# Supplementary Note: Substitutions in a nanobody against the C-terminal domain of Uup

The target is the C-terminal domain of the ABC transporter Uup, or part of it. Its binding site is a chemical compromise. Helices present a greasy strip that a binder should cover with greasy side chains of its own, but acidic residues line one part of that strip and basic residues another. A binder must therefore bury oil while placing each charge beside its opposite.

The binder is a nanobody, whose three variable loops (CDR1, CDR2 and CDR3) provide most of the contact. Both chains are numbered sequentially along the sequences shown. All structures and outcomes here were computed, not measured, and experiments might give a different picture of binding.

Target sequence: MHQNIDNEIRNTEQELMHLGSCTTKGLTDEEIAQQDERFFLAIEKLKWLKGRRDVRMNKTFNHEIVNNL

Starting design: QVQLQESGGGLVQAGGSLRLSCTTSGLTSSIQVLSWFRQAPGEEREFVGAIKINGRFADYADSVKGRFTISRDNAKNTFYLQMNSLKTEDTAVYYCAALDIELLISDEDDDYWGQGTQVTVSS

Folding the sequences together gives this model.
Amino acid sequence: MHQNIDNEIRNTEQELMHLGSCTTKGLTDEEIAQQDERFFLAIEKLKWLKGRRDVRMNKTFNHEIVNNL
Amino acid sequence: QVQLQESGGGLVQAGGSLRLSCTTSGLTSSIQVLSWFRQAPGEEREFVGAIKINGRFADYADSVKGRFTISRDNAKNTFYLQMNSLKTEDTAVYYCAALDIELLISDEDDDYWGQGTQVTVSS
């Protein structure tokens, strides 16, 4: 179960990269709007998933994450 | 060296209009969202709206839908927030922001922020 969140993060990252690389050339306004909506939803989902992952990691104290400096 | 600079804030009567500008420089190809946020004293920063670069759809908070419009002038590296039918509850410091999708994916600091511009709506 807890391993599913890491897979969901990876899948959502792949979707976000794909949507960010899509051209709008030749698309209708409706098609562009659908892509934009999916793009914003993918960002929201990814931030939510990473928040859940970070609570699972149970970091305490006001120290910054391991990549400080 | 990503830079965002807001301008156009000021004092306006309720029911009035105001246009904010955000001038951008140094945007990378991985910066794909431009957005407006606002913060009233004693409150958390609140999302106002966003547009995807090269997109045609802007997303808005429910509280401003139908009154605020985001637009962009690529020739001037500027994006705008047109605010109509202003209410006293729209009083806040308004910030423009940019989101870097690659940094979001890599779990790094993914936001760039302007310094803010004050909007005051008087009754």

In the starting model, the binder's CDR3 covered much of the greasy strip. I105 packed against the target's E13, L16 and M17, L104 against I43, L46 and K47, L99 against I43, and I101 against F39. D107 formed salt bridges with the target's K50 and R53. From CDR2, R56 formed a salt bridge with the target's D29, and A50, K52 and F57 packed nearby. In CDR1, V33 lay on F39 and F40, and Q32 on G20. This design was the first incumbent.

## 1. L104M and D110N

This candidate carried two CDR3 substitutions, L104M and D110N. It is predicted to bind more weakly than the incumbent, which was kept. M104 preserved L104's packing on the target's I43, L46 and K47 and its backbone hydrogen bond to K50. D110 had only grazed K47, and N110 made no steady contact. Elsewhere, K52 gained a salt bridge with D36, while F57 lost its packing on A33 and its backbone hydrogen bond to D36. Losing a negative charge near a lysine may have contributed, but the two substitutions were not separated.

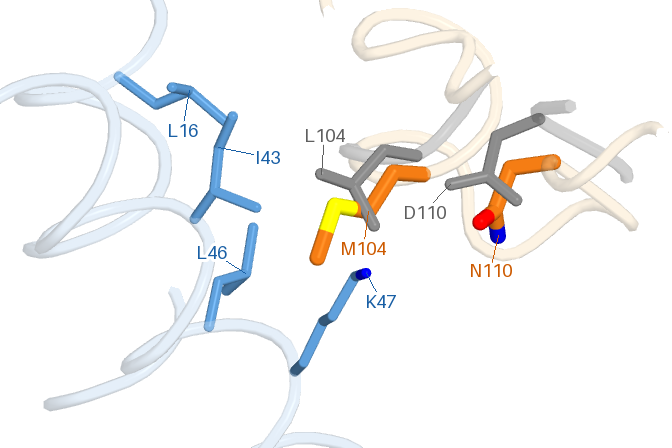
Close-up of L104M and D110N, with old side chains in gray, new ones in orange, and the target's L16, I43, L46 and K47 in blue. Dashes in these pictures mark polar contacts in a single prediction; only those that persist from model to model count as bonds in the text.

## 2. Q32W and D107Q

Here Q32W in CDR1 was combined with D107Q in CDR3. Computed binding went down by a large margin, and the incumbent stayed. Q32 had packed on the target's G20, while D107 had packed on K50 and paired with both K50 and R53. The model could not place this candidate reliably, so its new contacts cannot be read. Glutamine carries no charge to pair with those two basic residues, a plausible part of the loss. The share due to W32 is unknown.

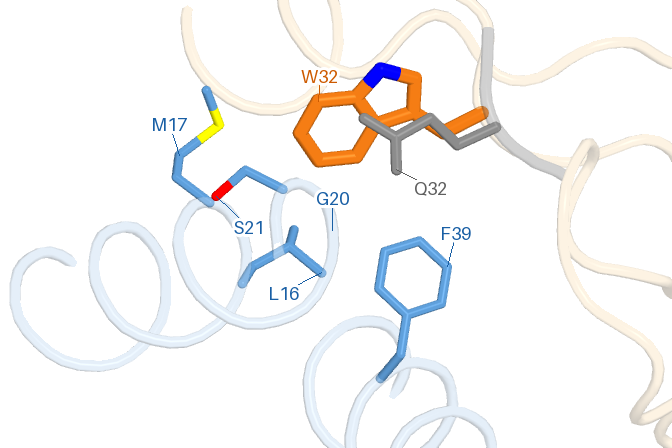
Close-up of Q32W, with the target's L16, M17, G20, S21 and F39.

## 3. I105L

The only substitution was I105L, in CDR3. By the model, this candidate was far less likely to bind, and it was not carried forward. I105 had packed on the target's E13, L16 and M17, with a backbone hydrogen bond to K50. L105 kept E13 and M17 but lost both L16 and the hydrogen bond. D107 also came close to E13, a like charge, and Q32 lost G20. Isoleucine and leucine are equally greasy and differ only in branching, so the result suggests that side-chain shape matters here.

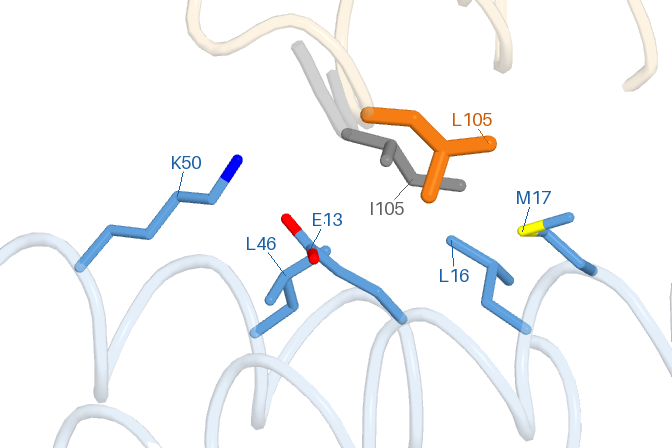
Close-up of I105L, with the target's E13, L16, M17, L46 and K50.

## 4. G55K

This candidate placed a lysine in CDR2 through G55K. The modelled interaction got weaker, leaving the incumbent in place. G55 had only brushed the target's I32 and D36, whereas K55 packed on T24 and D36. Meanwhile the neighbouring R56 lost its packing on I32 and its backbone hydrogen bond to D36, and L104 lost K47. L99 gained packing on K47, and D110 a salt bridge with it. A long side chain in place of none probably disturbed R56, outweighing any benefit of a positive charge near D36.

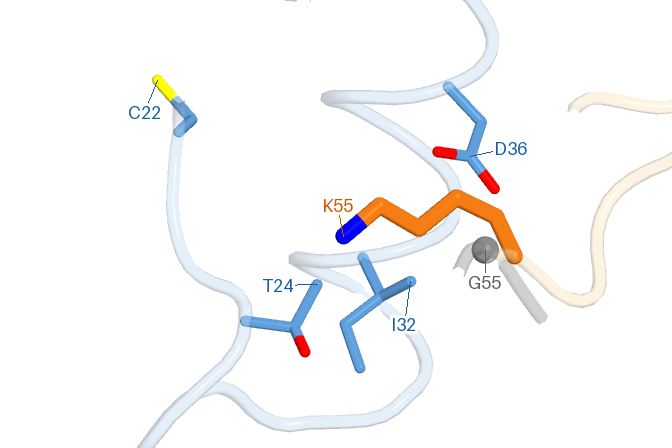
Close-up of G55K, with the target's C22, T24, I32 and D36.

## 5. S106F

S106F, in CDR3, was tried alone. The candidate is predicted to bind more weakly, so the incumbent was retained. Both S106 and F106 made only marginal contact with the target's K50, and L104 lost its packing on I43. The large aromatic ring found no greasy partner on the target, and its bulk may have disturbed the loop.

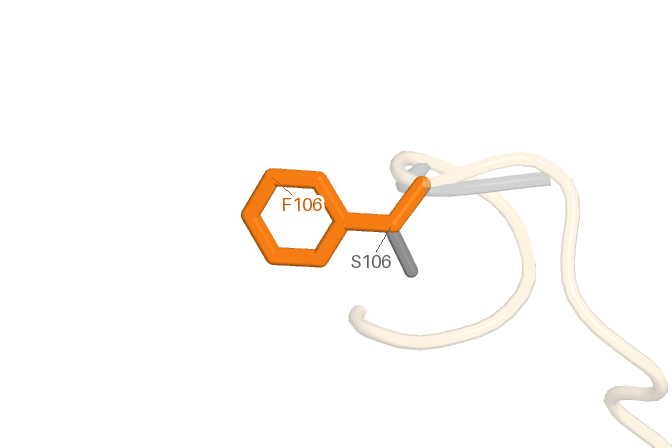
Close-up of S106F, where no target residue is close enough to be drawn.

## 6. I101L

The next candidate carried I101L, also in CDR3. It was less likely to bind, by the model, and was set aside. I101 had packed on the target's F39. L101 packed on L16 instead, and I105 lost its own contact with L16. The swap kept the greasy character of the position but gave up the aromatic partner, which may explain the drop.

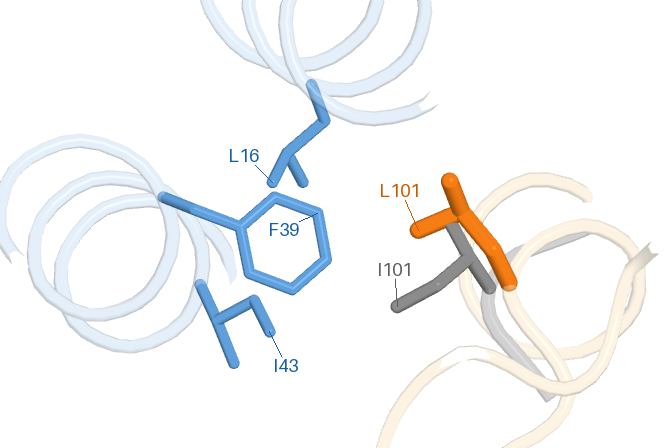
Close-up of I101L, with the target's L16, F39 and I43.

## 7. Q32E and D107G

This candidate joined Q32E in CDR1 with D107G in CDR3. Computed binding fell sharply, and the incumbent stood. As before, the positions at stake were Q32, packed on the target's G20, and D107, paired with K50 and R53. No reliable placement emerged, so the new contacts remain unknown. Glycine has no side chain with which to form a salt bridge, a likely cost, though E32 may also have done harm.

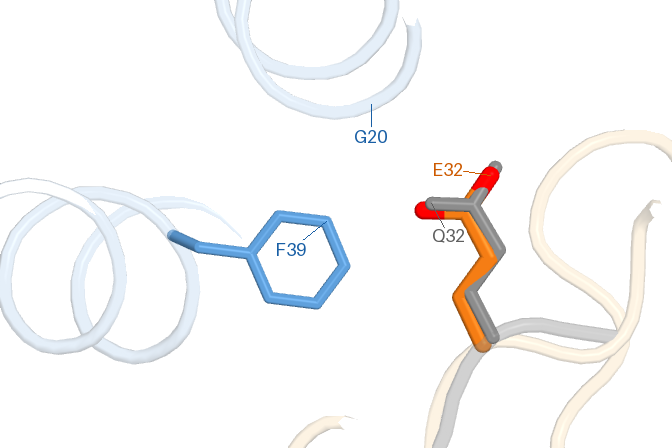
Close-up of Q32E, with the target's G20 and F39.

## 8. N54Y and F57L

Two CDR2 substitutions, N54Y and F57L, were made together. Predicted binding was essentially unchanged, and the incumbent was kept. N54 had made no steady contact, and Y54 just grazed the target's T24 and I32. L57 retained F57's packing on A33 and D36 and its backbone hydrogen bond to D36, and added packing on E37. With the main contacts preserved, a flat result is unsurprising.

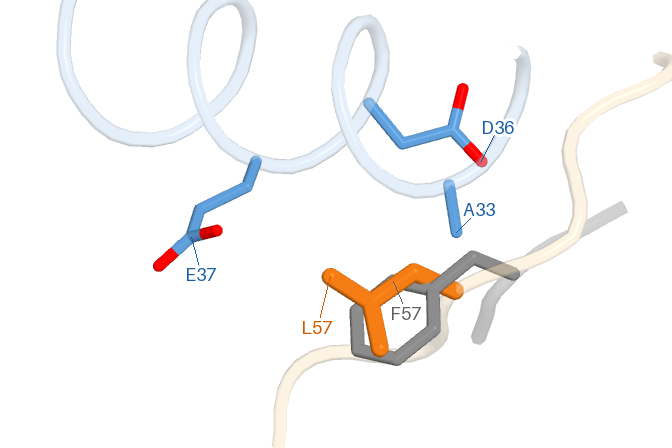
Close-up of F57L, with the target's A33, D36 and E37.

## 9. G55D and L104W

This candidate combined G55D in CDR2 with L104W in CDR3. The modelled interaction weakened, and neither substitution was carried forward. W104 kept L104's contacts, including the backbone hydrogen bond to K50, and also packed on the target's L16, K50, H63 and V66. The whole pose shifted, however. The framework residue F37 gained E64, I65 and N68, while V33 and A50 lost F40 and R56 lost I32. D55 packed on I32 but lay close to D36, and repulsion between these two acids may have offset the tryptophan's added contacts.

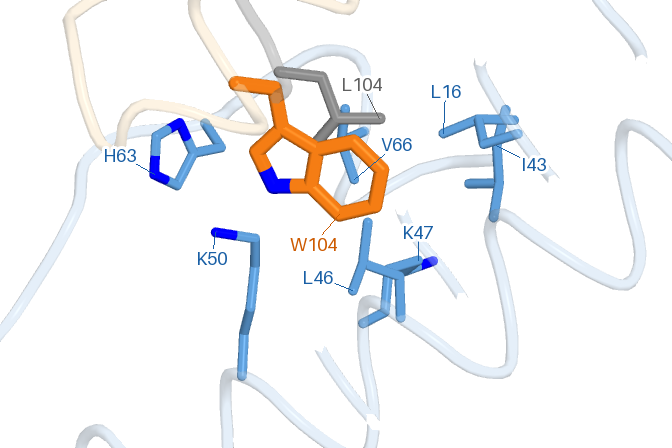
Close-up of L104W, with the target's L16, I43, L46, K47, K50, H63 and V66.

## 10. S106T

S106T was the sole substitution, in CDR3. It left computed binding about where it was, so the incumbent remained. S106 had only touched the edge of the target's K50, and T106 lost even that steady contact. Threonine is only slightly larger than serine and equally able to hydrogen bond, consistent with so small an effect.

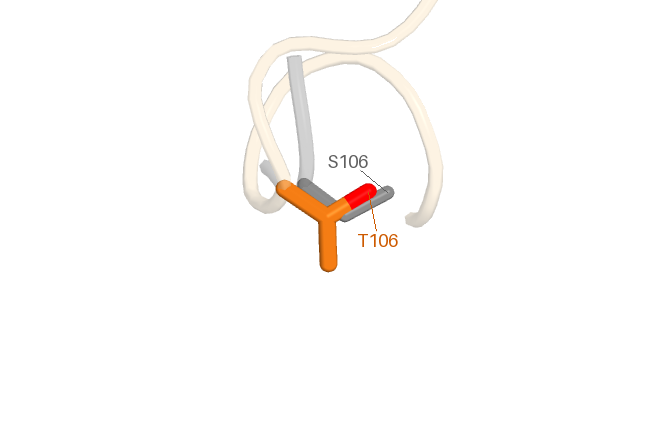
Close-up of S106T, where no target residue is close enough to be drawn.

## 11. F57L and L103K

F57L in CDR2 was paired with L103K in CDR3. This candidate is predicted to bind more tightly, and it became the new incumbent with both substitutions. L57 kept the packing on the target's A33 and D36 and the backbone hydrogen bond to D36, and added E37. Neither L103 nor K103 made steady contact with the target. F57L had given the same contacts beside N54Y without any gain, so the contacts do not explain this improvement, and credit cannot be assigned to either change.

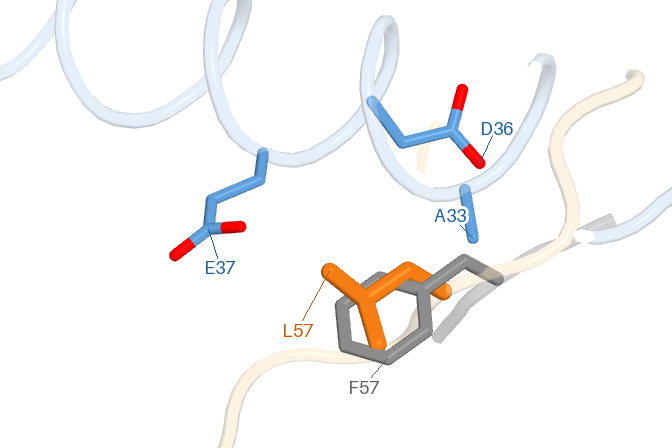
Close-up of F57L, with the target's A33, D36 and E37.

## 12. I105Y

This candidate changed CDR3 through I105Y alone. By the model, it was far less likely to bind than the incumbent, which was kept. I105 had packed on the target's E13, L16 and M17 and made a backbone hydrogen bond to K50. The candidate could not be placed with confidence, so Y105's contacts are unknown. Tyrosine is larger and more polar than isoleucine, and probably suits this greasy position poorly.

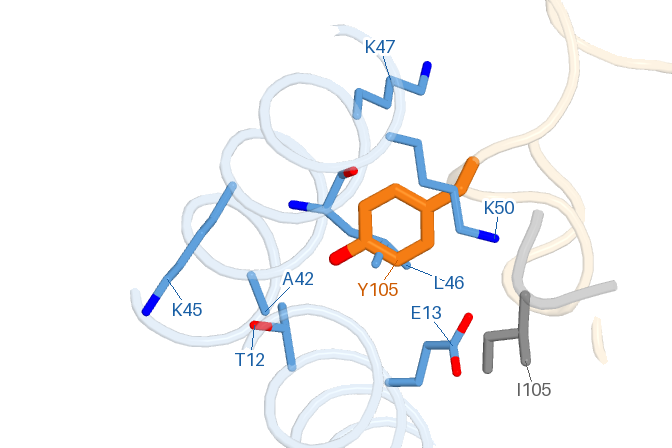
Close-up of I105Y, laid onto the earlier design's pose, with the target's T12, E13, A42, K45, L46, K47 and K50.

## 13. K52I and L104Y

K52I in CDR2 was combined with L104Y in CDR3. Predicted binding became much weaker, and the incumbent stayed. I52 matched K52's packing on the target's D36, F39 and F40. Y104 lost I43 but reached K50, H63 and V66, and its side chain hydrogen-bonded to the backbone of K47. The pose shifted: S35 and F37 moved onto I65, F37 also onto E64, while V33 and A50 lost F40 and R56 lost A33. Losing the positive charge beside D36 may have hurt, but the effect of Y104 cannot be separated.

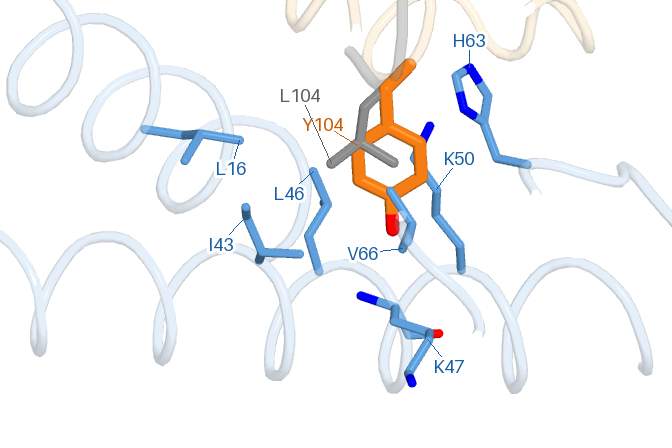
Close-up of L104Y, with the target's L16, I43, L46, K47, K50, H63 and V66.

## 14. Q32Y and V33I

Two neighbouring CDR1 substitutions, Q32Y and V33I, made up this candidate. Computed binding dropped by a large margin, and neither was kept. In the incumbent, Q32's side chain hydrogen-bonded to the backbone of the target's G20. Y32 packed on G20 and F39 without that bond. V33 had covered F39 and F40, whereas I33 touched F39 and I43. The pose shifted, with F37 gaining E64, I65 and N68, while A50 lost F40, R56 lost A33 and L99 lost I43. Two larger side chains at once may have been too bulky here.

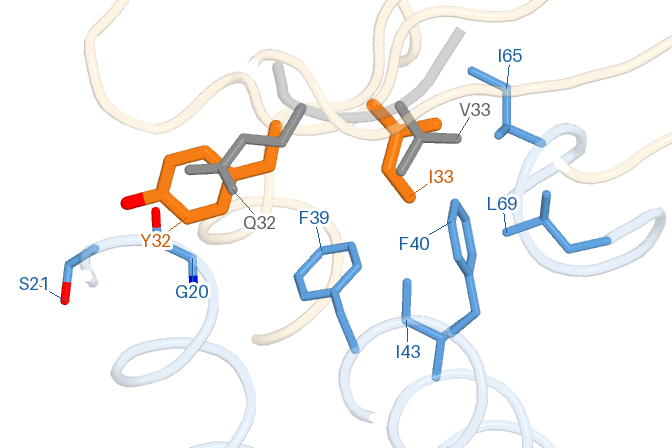
Close-up of V33I and Q32Y, with the target's G20, S21, F39, F40, I43, I65 and L69.

## 15. L104F

L104F was tested alone in CDR3. The model saw no real difference in binding, and the incumbent was retained. F104 kept all of L104's contacts and added packing on the target's L16, K50, F61, H63 and V66. Q32 gained F39, and F37 gained E64 and I65. Against this, A50 lost F40, L99 lost I43, and D107 lost its packing on K50. The larger greasy surface of phenylalanine was probably offset by these losses.

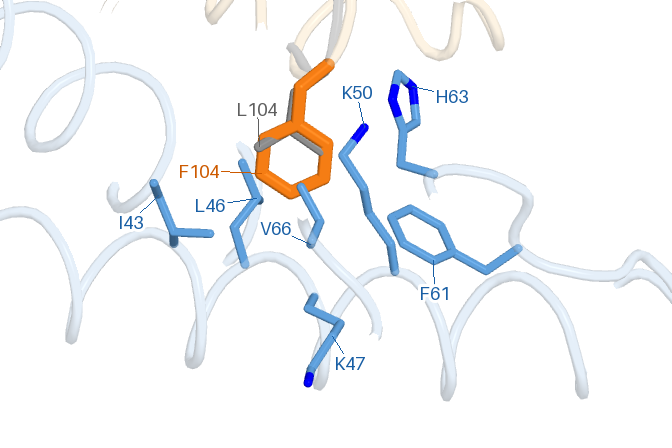
Close-up of L104F, with the target's I43, L46, K47, K50, F61, H63 and V66.

## 16. K52R and I101F

This candidate paired K52R in CDR2 with I101F in CDR3. Its modelled interaction was stronger, and it became the new incumbent with both substitutions. R52 kept the packing on the target's D36, F39 and F40, and added a salt bridge with D36 and a side-chain hydrogen bond to the backbone of L19. F101 held L16 and F39 and extended to M17 and G20. Q32 also gained F39, and L57 gained F40. Better charge pairing and a larger greasy surface both fit the gain, but their shares are unknown.

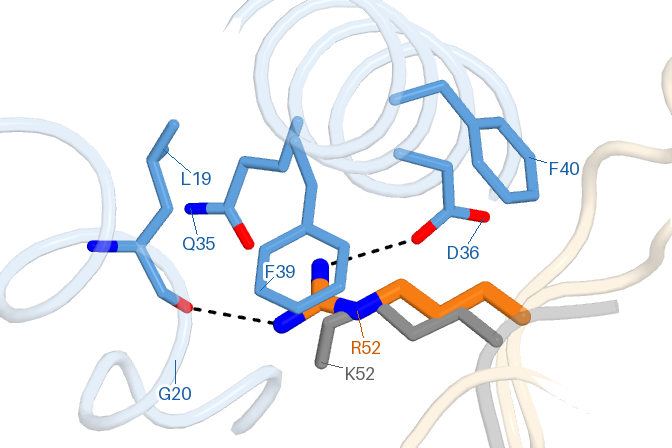
Close-up of K52R, with the target's L19, G20, Q35, D36, F39 and F40.

## 17. V33S and L104V

V33S in CDR1 was joined with L104V in CDR3. The candidate is predicted to bind far more weakly, and the incumbent stayed. V33 had packed on the target's F39 and F40, and L104 on I43, L46 and K47. No dependable placement was obtained, so the replacements' contacts are unknown. Both substitutions shorten or remove greasy surface, which plausibly weakened the grip on the strip.

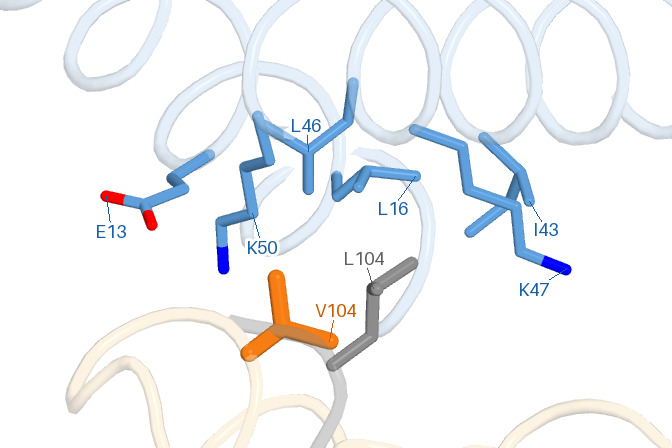
Close-up of L104V, with the target's E13, L16, I43, L46, K47 and K50.

## 18. D111K

The substitution here was D111K, near the end of CDR3. Computed binding went up, and the candidate replaced the incumbent. D111 had made no steady contact. K111's side chain hydrogen-bonded to the backbone of the target's L69, although it also lay near K47, a like charge. F37 gained packing on N68, and F47 and A50 on L69. The new hydrogen bond and added packing probably outweighed any repulsion from K47.

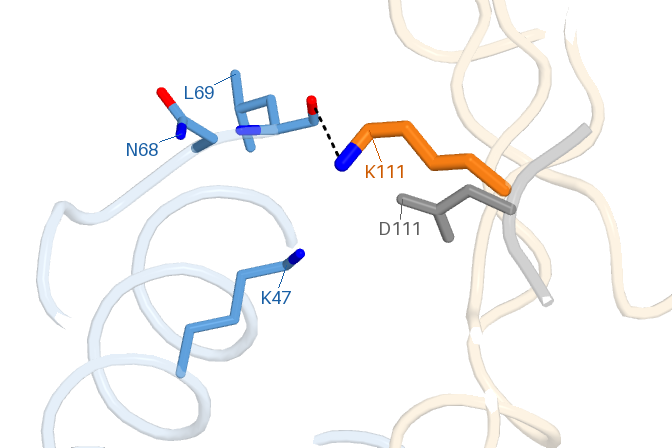
Close-up of D111K, with the target's K47, N68 and L69.

## The best design

The last incumbent was the overall best. It carried K52R, F57L, I101F, L103K and D111K, and is predicted to bind much more tightly than the starting design.

Final design: QVQLQESGGGLVQAGGSLRLSCTTSGLTSSIQVLSWFRQAPGEEREFVGAIRINGRLADYADSVKGRFTISRDNAKNTFYLQMNSLKTEDTAVYYCAALDFEKLISDEDDKYWGQGTQVTVSS

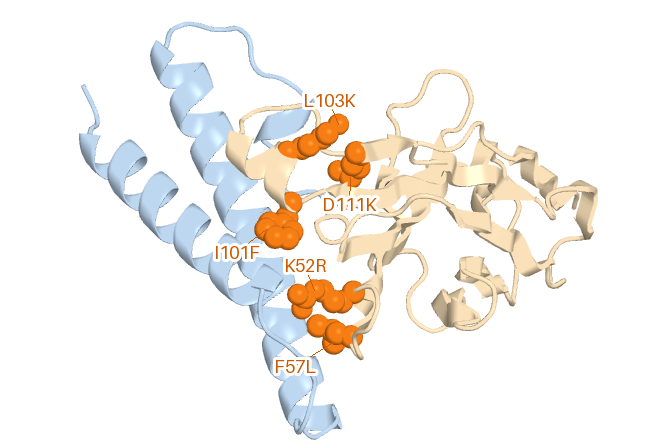
The whole final complex, with the target in pale blue, the binder in pale orange, and the side chains that differ from the start shown as orange spheres.

## What this target wants from a binder

The predictions favor a greasy core in CDR3. Position 105 gave the clearest lesson: isoleucine suited the target's E13, L16 and M17, and leucine and tyrosine, each tried alone, were both much worse. At 104, leucine and phenylalanine performed alike. Methionine, tryptophan, tyrosine and valine appeared only in weaker pairs, so their own effects are unsettled. At 101, leucine alone was a step down from isoleucine, while phenylalanine, spanning L16 to F39, was part of a successful pair.

Charges should match their surroundings. The models favor a positive side chain at 52, beside D36, with arginine in the best design. R56, paired with D29, was never varied. An acid at 107 faces K50 and R53. Both candidates that lost it fared very badly, though each also changed Q32. D110 formed a salt bridge with K47 in the final model, and lysine at 111 helped by reaching the backbone of L69.

In CDR1, the safest choices appear to be glutamine at 32 and valine at 33. Every departure from them was much worse, but always within a pair. Glycine is favored at 55, where lysine alone weakened predicted binding and aspartate did no better in a pair. Position 106 accepted threonine but not bulky phenylalanine. Leucine at 57 and lysine at 103 belong to the best design, without a clear contact-based reason.

The main things to avoid are reshaping position 105, placing bulk where it finds no partner, and removing charges that face an opposite charge. Extra contacts alone are a poor guide, since several candidates gained them without any predicted benefit.